Researcher: The starting design is an 84-residue minibinder against a putative Se/S carrier protein-like domain-containing protein from Eubacteriales.

Target: MVDNMEYIITFKNTNWAIKSEHYLLEENLQVKVMPLPTQISAGCGICLRIPATEIQTALDILSAKEVEDVGLYTRVEKDRGYSYGEVTDR

Starting design: SKAERLLAIIAKIKKEAAKVAAAGDEMGLVLAEVFKNAENYLENGLEYDKETINATDKFMKRHSAGFPELRKYIEQYFALLKAN

Structure prediction before any mutation:
Amino acid sequence: MVDNMEYIITFKNTNWAIKSEHYLLEENLQVKVMPLPTQISAGCGICLRIPATEIQTALDILSAKEVEDVGLYTRVEKDRGYSYGEVTDR
Amino acid sequence: SKAERLLAIIAKIKKEAAKVAAAGDEMGLVLAEVFKNAENYLENGLEYDKETINATDKFMKRHSAGFPELRKYIEQYFALLKAN
Repeated sequence: MVDNMEYIITFKNTNWAIKSEHYLLEENLQVKVMPLPTQISAGCGICLRIPATEIQTALDILSAKEVEDVGLYTRVEKDRGYSYGEVTDR
Repeated sequence: SKAERLLAIIAKIKKEAAKVAAAGDEMGLVLAEVFKNAENYLENGLEYDKETINATDKFMKRHSAGFPELRKYIEQYFALLKAN
């Protein structure tokens, strides 16, 4: 259960998500793109999924690239899908 | 016009992306959202900067490789987008 924990990074808009995926891939991180889960936002969008072991490196890269207003959520596998928890003290 | 031609290609992309999503691949939803964003830019007369165009091109090449029909229309979109 815990071994499947990942993080979701959310962005101000789609263009920032696309550019951020590129930045992270340039550093060889294991980033995955996915639809923005409805549990996080009722609106449409895309977001990035990052392994727990790489999340601090990912955030450091995005900060260095001056990507602003990112959101961060934990993603934990449950019996019926995934559970998302907002990370507010970063 | 160029904008009208781009919008027509986007409509085909969204239809193919819906088929991918209906087959159970979430990448269909991702690709549909990206092209909904492109549609919005065209309808509002907005322009992407060069970095965004380049990142989106790479994004689409990366994520459409497994979907030949969808990739065909995406290639048409970028060929027209970049045409003089």

How does it sit?

Modeller: Mainly through its second and third helices. On the second, V30 rests against the target's V33, M34, P35 and I46, while N37 and Y41 hydrogen-bond to the target's N15. On the third, F59 lies against the target's I18, E21 and V33, and R62 and H63 make polar contacts with that E21. All structures and binding effects here come from computation, not measurement.

Researcher: What does Y to I at position 48 do?

Modeller: It is expected to enhance affinity. In the loop between those helices, Y48 leans on the target's N15, whereas I48 only grazes it. The ring seems dispensable, though the contacts don't explain the improvement. This candidate becomes the baseline.

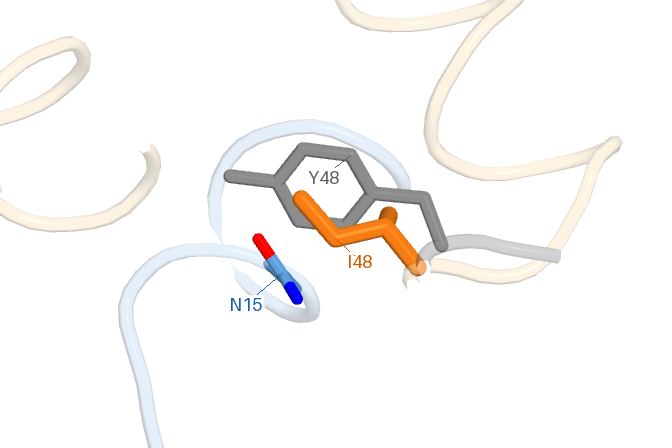
Y to I at position 48 beside target N15, with the old side chain gray, the new one orange and target residues blue. Each close-up shows one of several predicted models, with close polar atoms joined by dashes; the description keeps to bonds found in a majority of the models.

Researcher: And E to Q at position 4, I to V at 10 and H to E at 63?

Modeller: Predicted binding is weaker. Positions 4 and 10, in the first helix, stay off the interface. H63 hydrogen-bonds to the target's E21 and touches its V33, while E63 does neither. Repulsion between the glutamates is plausible, but the mutations aren't tested separately.

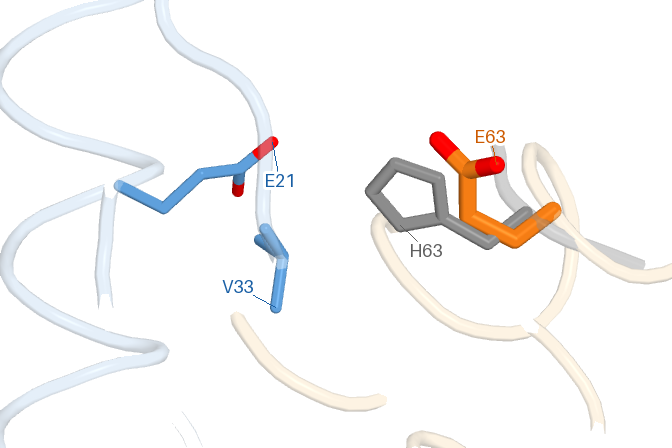
H to E at position 63, with target E21 and V33.

Researcher: What about F to D at position 59?

Modeller: That is expected to hurt. Aspartate gives up the ring's packing on the target's I18 and V33 and puts a negative charge near its E21. The binder's R62 also loses its salt bridge to E21.

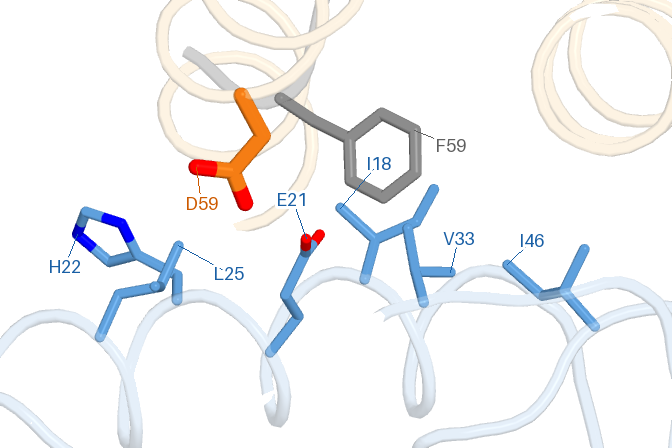
F to D at position 59, with target I18, E21 and V33 among the residues drawn.

Researcher: T to A at position 56?

Modeller: Predicted binding is essentially unchanged. T56, on the third helix, packs against the target's I18, and alanine scarcely reaches it, so that contact appears to matter little. The baseline keeps threonine.

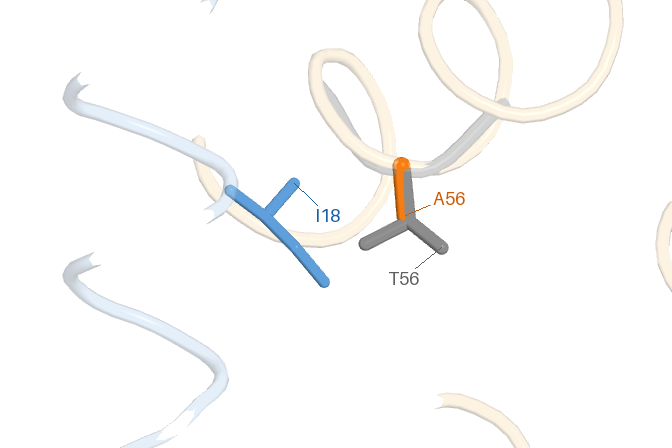
T to A at position 56, with target I18.

Researcher: How does V to F at position 34 fare?

Modeller: It is a predicted loss. Both side chains meet the target's I18 from the second helix, but with phenylalanine the binder's V30, E33 and K58 each lose some packing. The larger ring probably disturbs the surrounding fit.

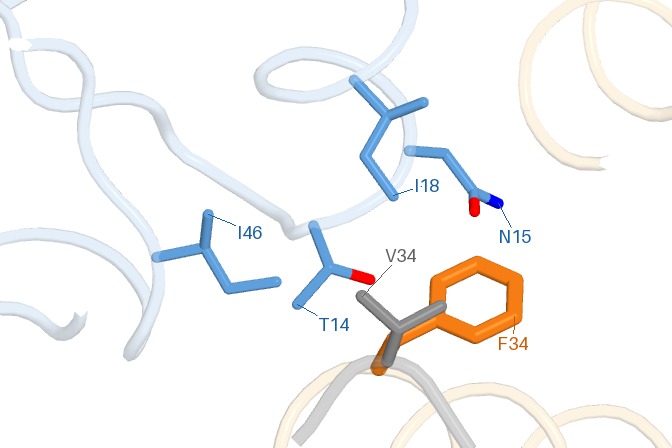
V to F at position 34, with target T14, N15, I18 and I46.

Researcher: D to I at position 49?

Modeller: The predicted effect is negative. The loop residue D49 just brushes the target's K19, and isoleucine makes no lasting contact. Hydrogen bonds from the binder's Y41 to target N15 and from its E51 to target Y23 also disappear. Aspartate may hold the loop in shape while complementing the lysine's charge.

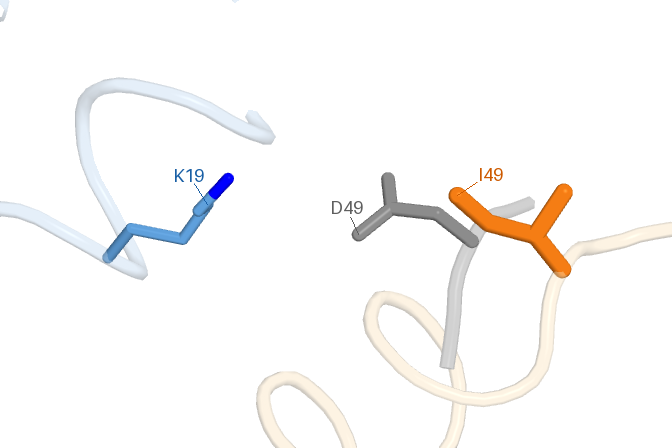
D to I at position 49, with target K19.

Researcher: What happens with H to W at position 63?

Modeller: It is expected to reduce affinity. Tryptophan keeps neither histidine's hydrogen bond to the target's E21 nor its contact with V33, and the binder's V34 and T56 come off the target's I18. The indole may be too bulky here.

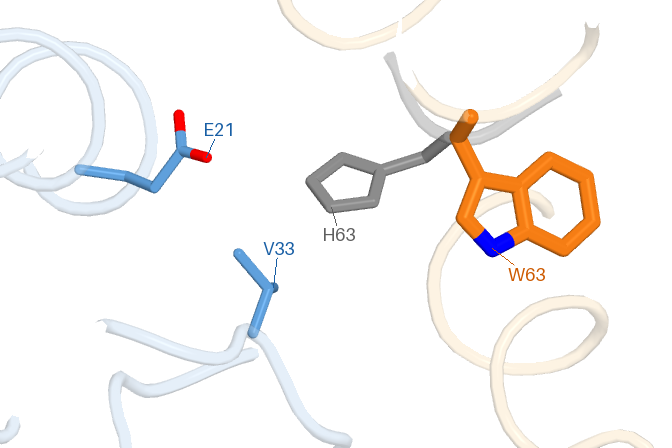
H to W at position 63, with target E21 and V33.

Researcher: E to Q at position 26?

Modeller: The predicted effect is neutral. Either residue, on the second helix, packs against the target's P35, which suggests the charge is unimportant. E26 stays.

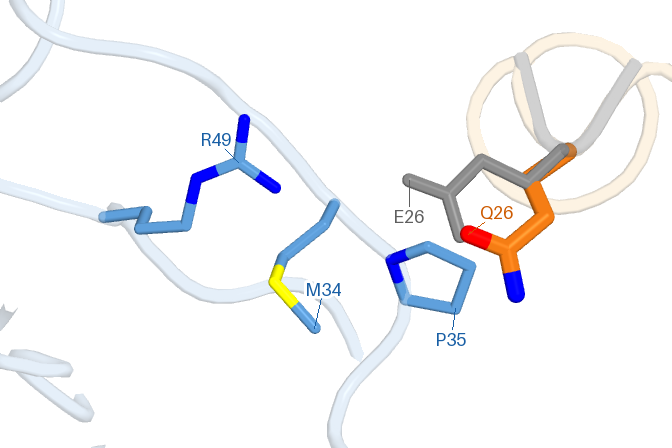
E to Q at position 26, with target M34, P35 and R49.

Researcher: Suppose we combine T to F at position 56, F to D at 59 and H to K at 63.

Modeller: Predicted binding is far weaker. F56 still meets the target's I18, and K63 forms a salt bridge with its E21. But D59 again sets like charges together and surrenders the ring's packing. That mutation is unfavorable alone, though the others may add to the damage.

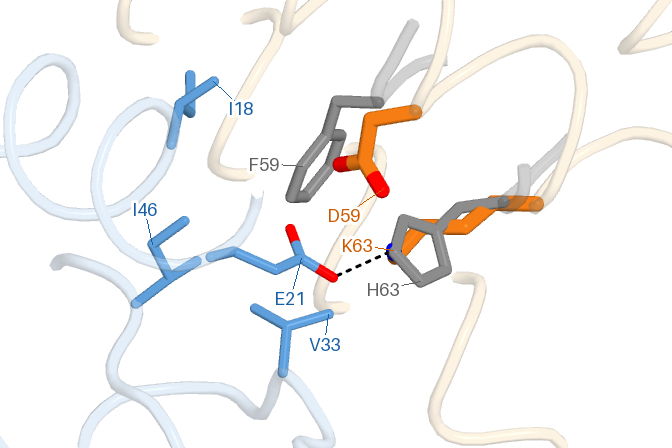
F to D at position 59 and H to K at 63, with target I18, E21, V33 and I46.

Researcher: And F to N at position 59?

Modeller: Little change in affinity is expected, so the baseline stands. Asparagine trades packing on the target's I18 and V33 for hydrogen bonds to the I18 backbone and to E21. The binder's R62 loses its salt bridge here too. Since asparagine and aspartate are similar in size, aspartate's trouble is probably its charge and inability to donate those bonds.

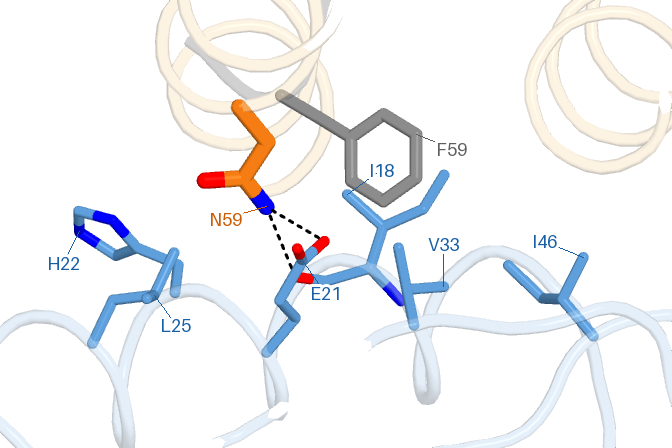
F to N at position 59, with target I18, E21 and V33 among the residues drawn.

Researcher: What about A to G at position 32, E to A at 33 and F to M at 59?

Modeller: Together they give a predicted gain. Position 32 has no stable target contact either way. E33 lies across the target's C44, G45 and I46, while A33 touches only G45. Flexible M59 keeps the packing on the target's I18 and E21 but leaves its V33. The binder's D49 gains a salt bridge to target K19, and its H63 loses the hydrogen bond to E21. That bridge also appears in less successful candidates, and no mutation can be credited individually. All three enter the baseline.

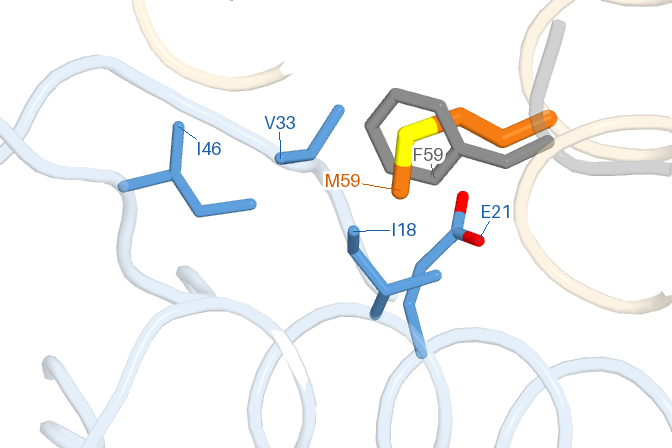
F to M at position 59, with target I18, E21, V33 and I46.

Researcher: V to A at position 30, T to I at 52 and K to P at 58?

Modeller: These are expected to hurt badly. A30 retains only P35 from valine's patch on the target. I52 keeps threonine's contacts with the target's N15 and K19, but P58 loses lysine's contact with its H22. Lost hydrophobic packing and a proline distorting the third helix are both plausible causes.

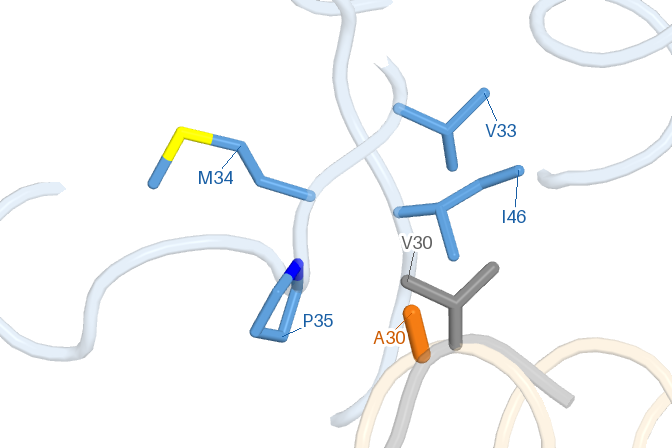
V to A at position 30, with target V33, M34, P35 and I46.

Researcher: How about A to F at position 33, E to Y at 51 and R to Y at 62?

Modeller: The predicted effect is negative. F33 reaches beyond the target's G45 to C44 and I46. Y51 and Y62 preserve packing but give up, respectively, a hydrogen bond to the target's Y23 and a salt bridge to its E21. The binder's D49 also loses its bridge to K19. Extra aromatic surface apparently fails to compensate.

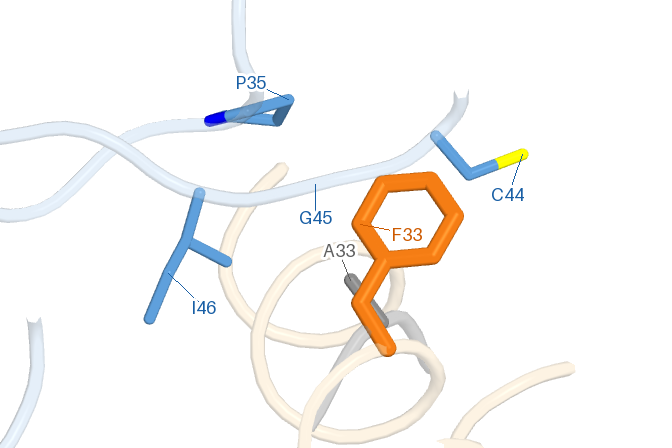
A to F at position 33, with target P35, C44, G45 and I46.

Researcher: L to N at position 29, E to R at 51 and T to Q at 52?

Modeller: That is a large predicted loss. In the baseline, L29 rests on the target's P35, E51 on its K19 and Y23, and T52 on its N15 and K19. This candidate can't be placed reliably on the target, so its contacts and the cause remain uncertain.

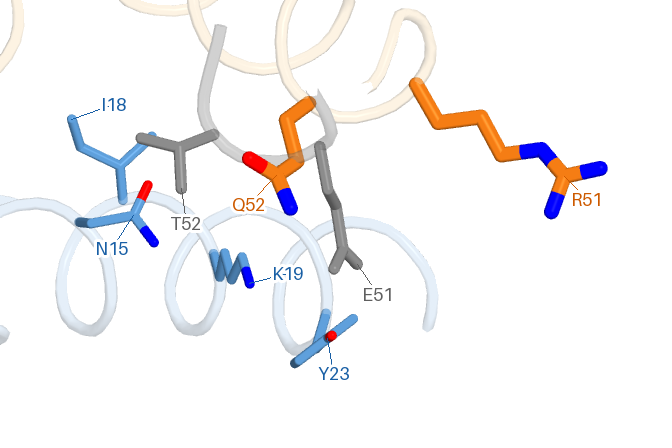
T to Q at position 52 and E to R at 51, with target N15, I18, K19 and Y23.

Researcher: M to Y at position 27, V to I at 30 and Y to S at 41?

Modeller: They are expected to reduce affinity sharply. Y27 loses methionine's faint contact with the target's V33, while I30 covers the same patch as valine. Serine is probably too short to replace Y41's hydrogen bond to the target's N15. That loss is a likely contributor, but it isn't isolated.

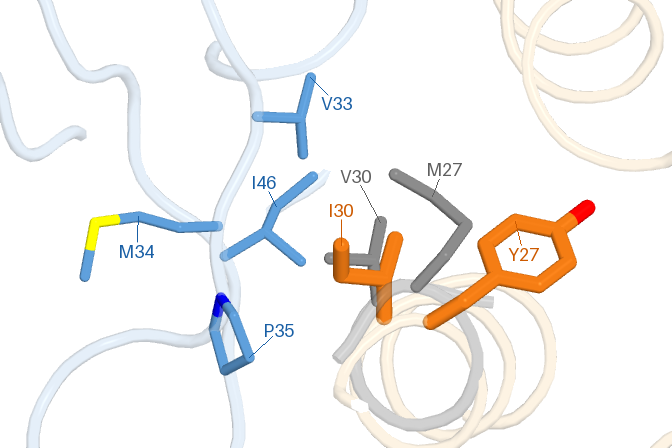
V to I at position 30 and M to Y at 27, with target V33, M34, P35 and I46.

Researcher: E to K at position 51?

Modeller: Predicted binding stays about level. Lysine loses glutamate's contacts with the target's Y23 and hardly meets its K19, while the binder's T52 gains a hydrogen bond to K19. Glutamate seems inessential, though the baseline retains it.

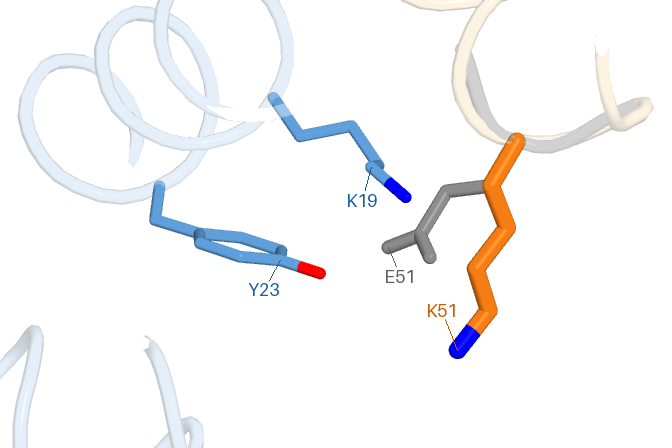
E to K at position 51, with target K19 and Y23.

Researcher: And H to K at position 63?

Modeller: No real change is predicted. In this baseline H63 packs on the target's V33 without bonding to E21, and lysine only skims both. The opposite charge brings no evident benefit, and histidine stays.

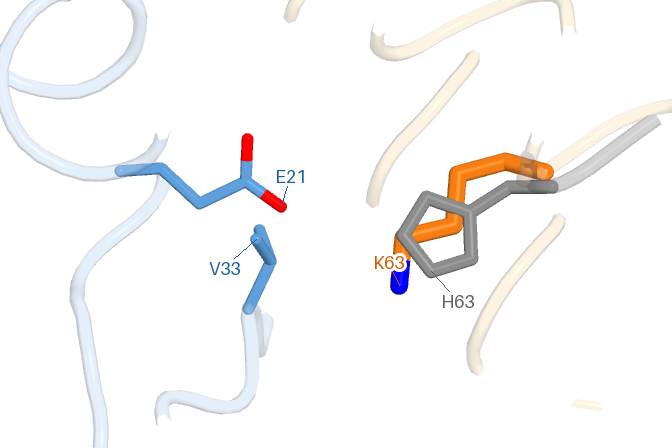
H to K at position 63, with target E21 and V33.

Researcher: Which design comes out best, and what does this target want?

Modeller: The best carries Y to I at position 48, A to G at 32, E to A at 33 and F to M at 59. Its modelled interface is confident, and predicted binding is stronger than at the start.

Final design: SKAERLLAIIAKIKKEAAKVAAAGDEMGLVLGAVFKNAENYLENGLEIDKETINATDKMMKRHSAGFPELRKYIEQYFALLKAN

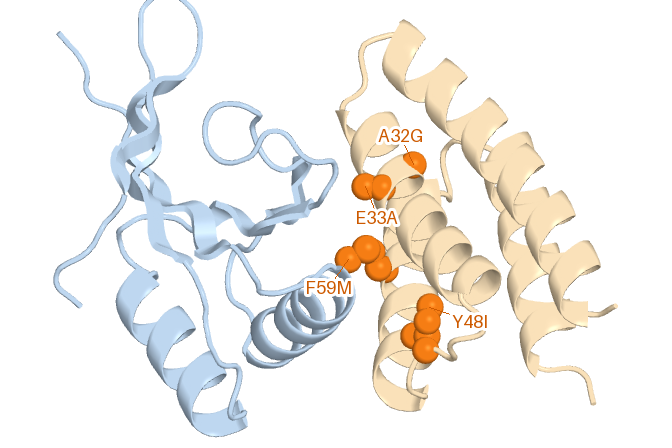
The final complex, with the target pale blue, the binder pale orange and side chains that differ from the start as orange spheres.

The predictions favor compact hydrophobic residues on the binder's second helix: V30 against the target's V33-to-P35 strand and I46, and V34 against its I18. Beside the target's I18 and E21, binder position 59 accepts methionine, phenylalanine or a neutral hydrogen-bond donor such as asparagine.

Around that core, they favor keeping polar partners: the binder's N37 and Y41 for target N15, D49 for K19, and R62 for E21, although only D49 is changed alone. Binder positions 26, 51 and 56 tolerate the single mutations tried, and isoleucine is preferred to tyrosine at 48.

They argue against aspartate at binder position 59, large rings at 34 or 63, and isoleucine at 49. With less certainty, because the evidence comes from combined mutations, they also discourage glutamate at 63, shrinking 30 or 41, and proline in the third helix.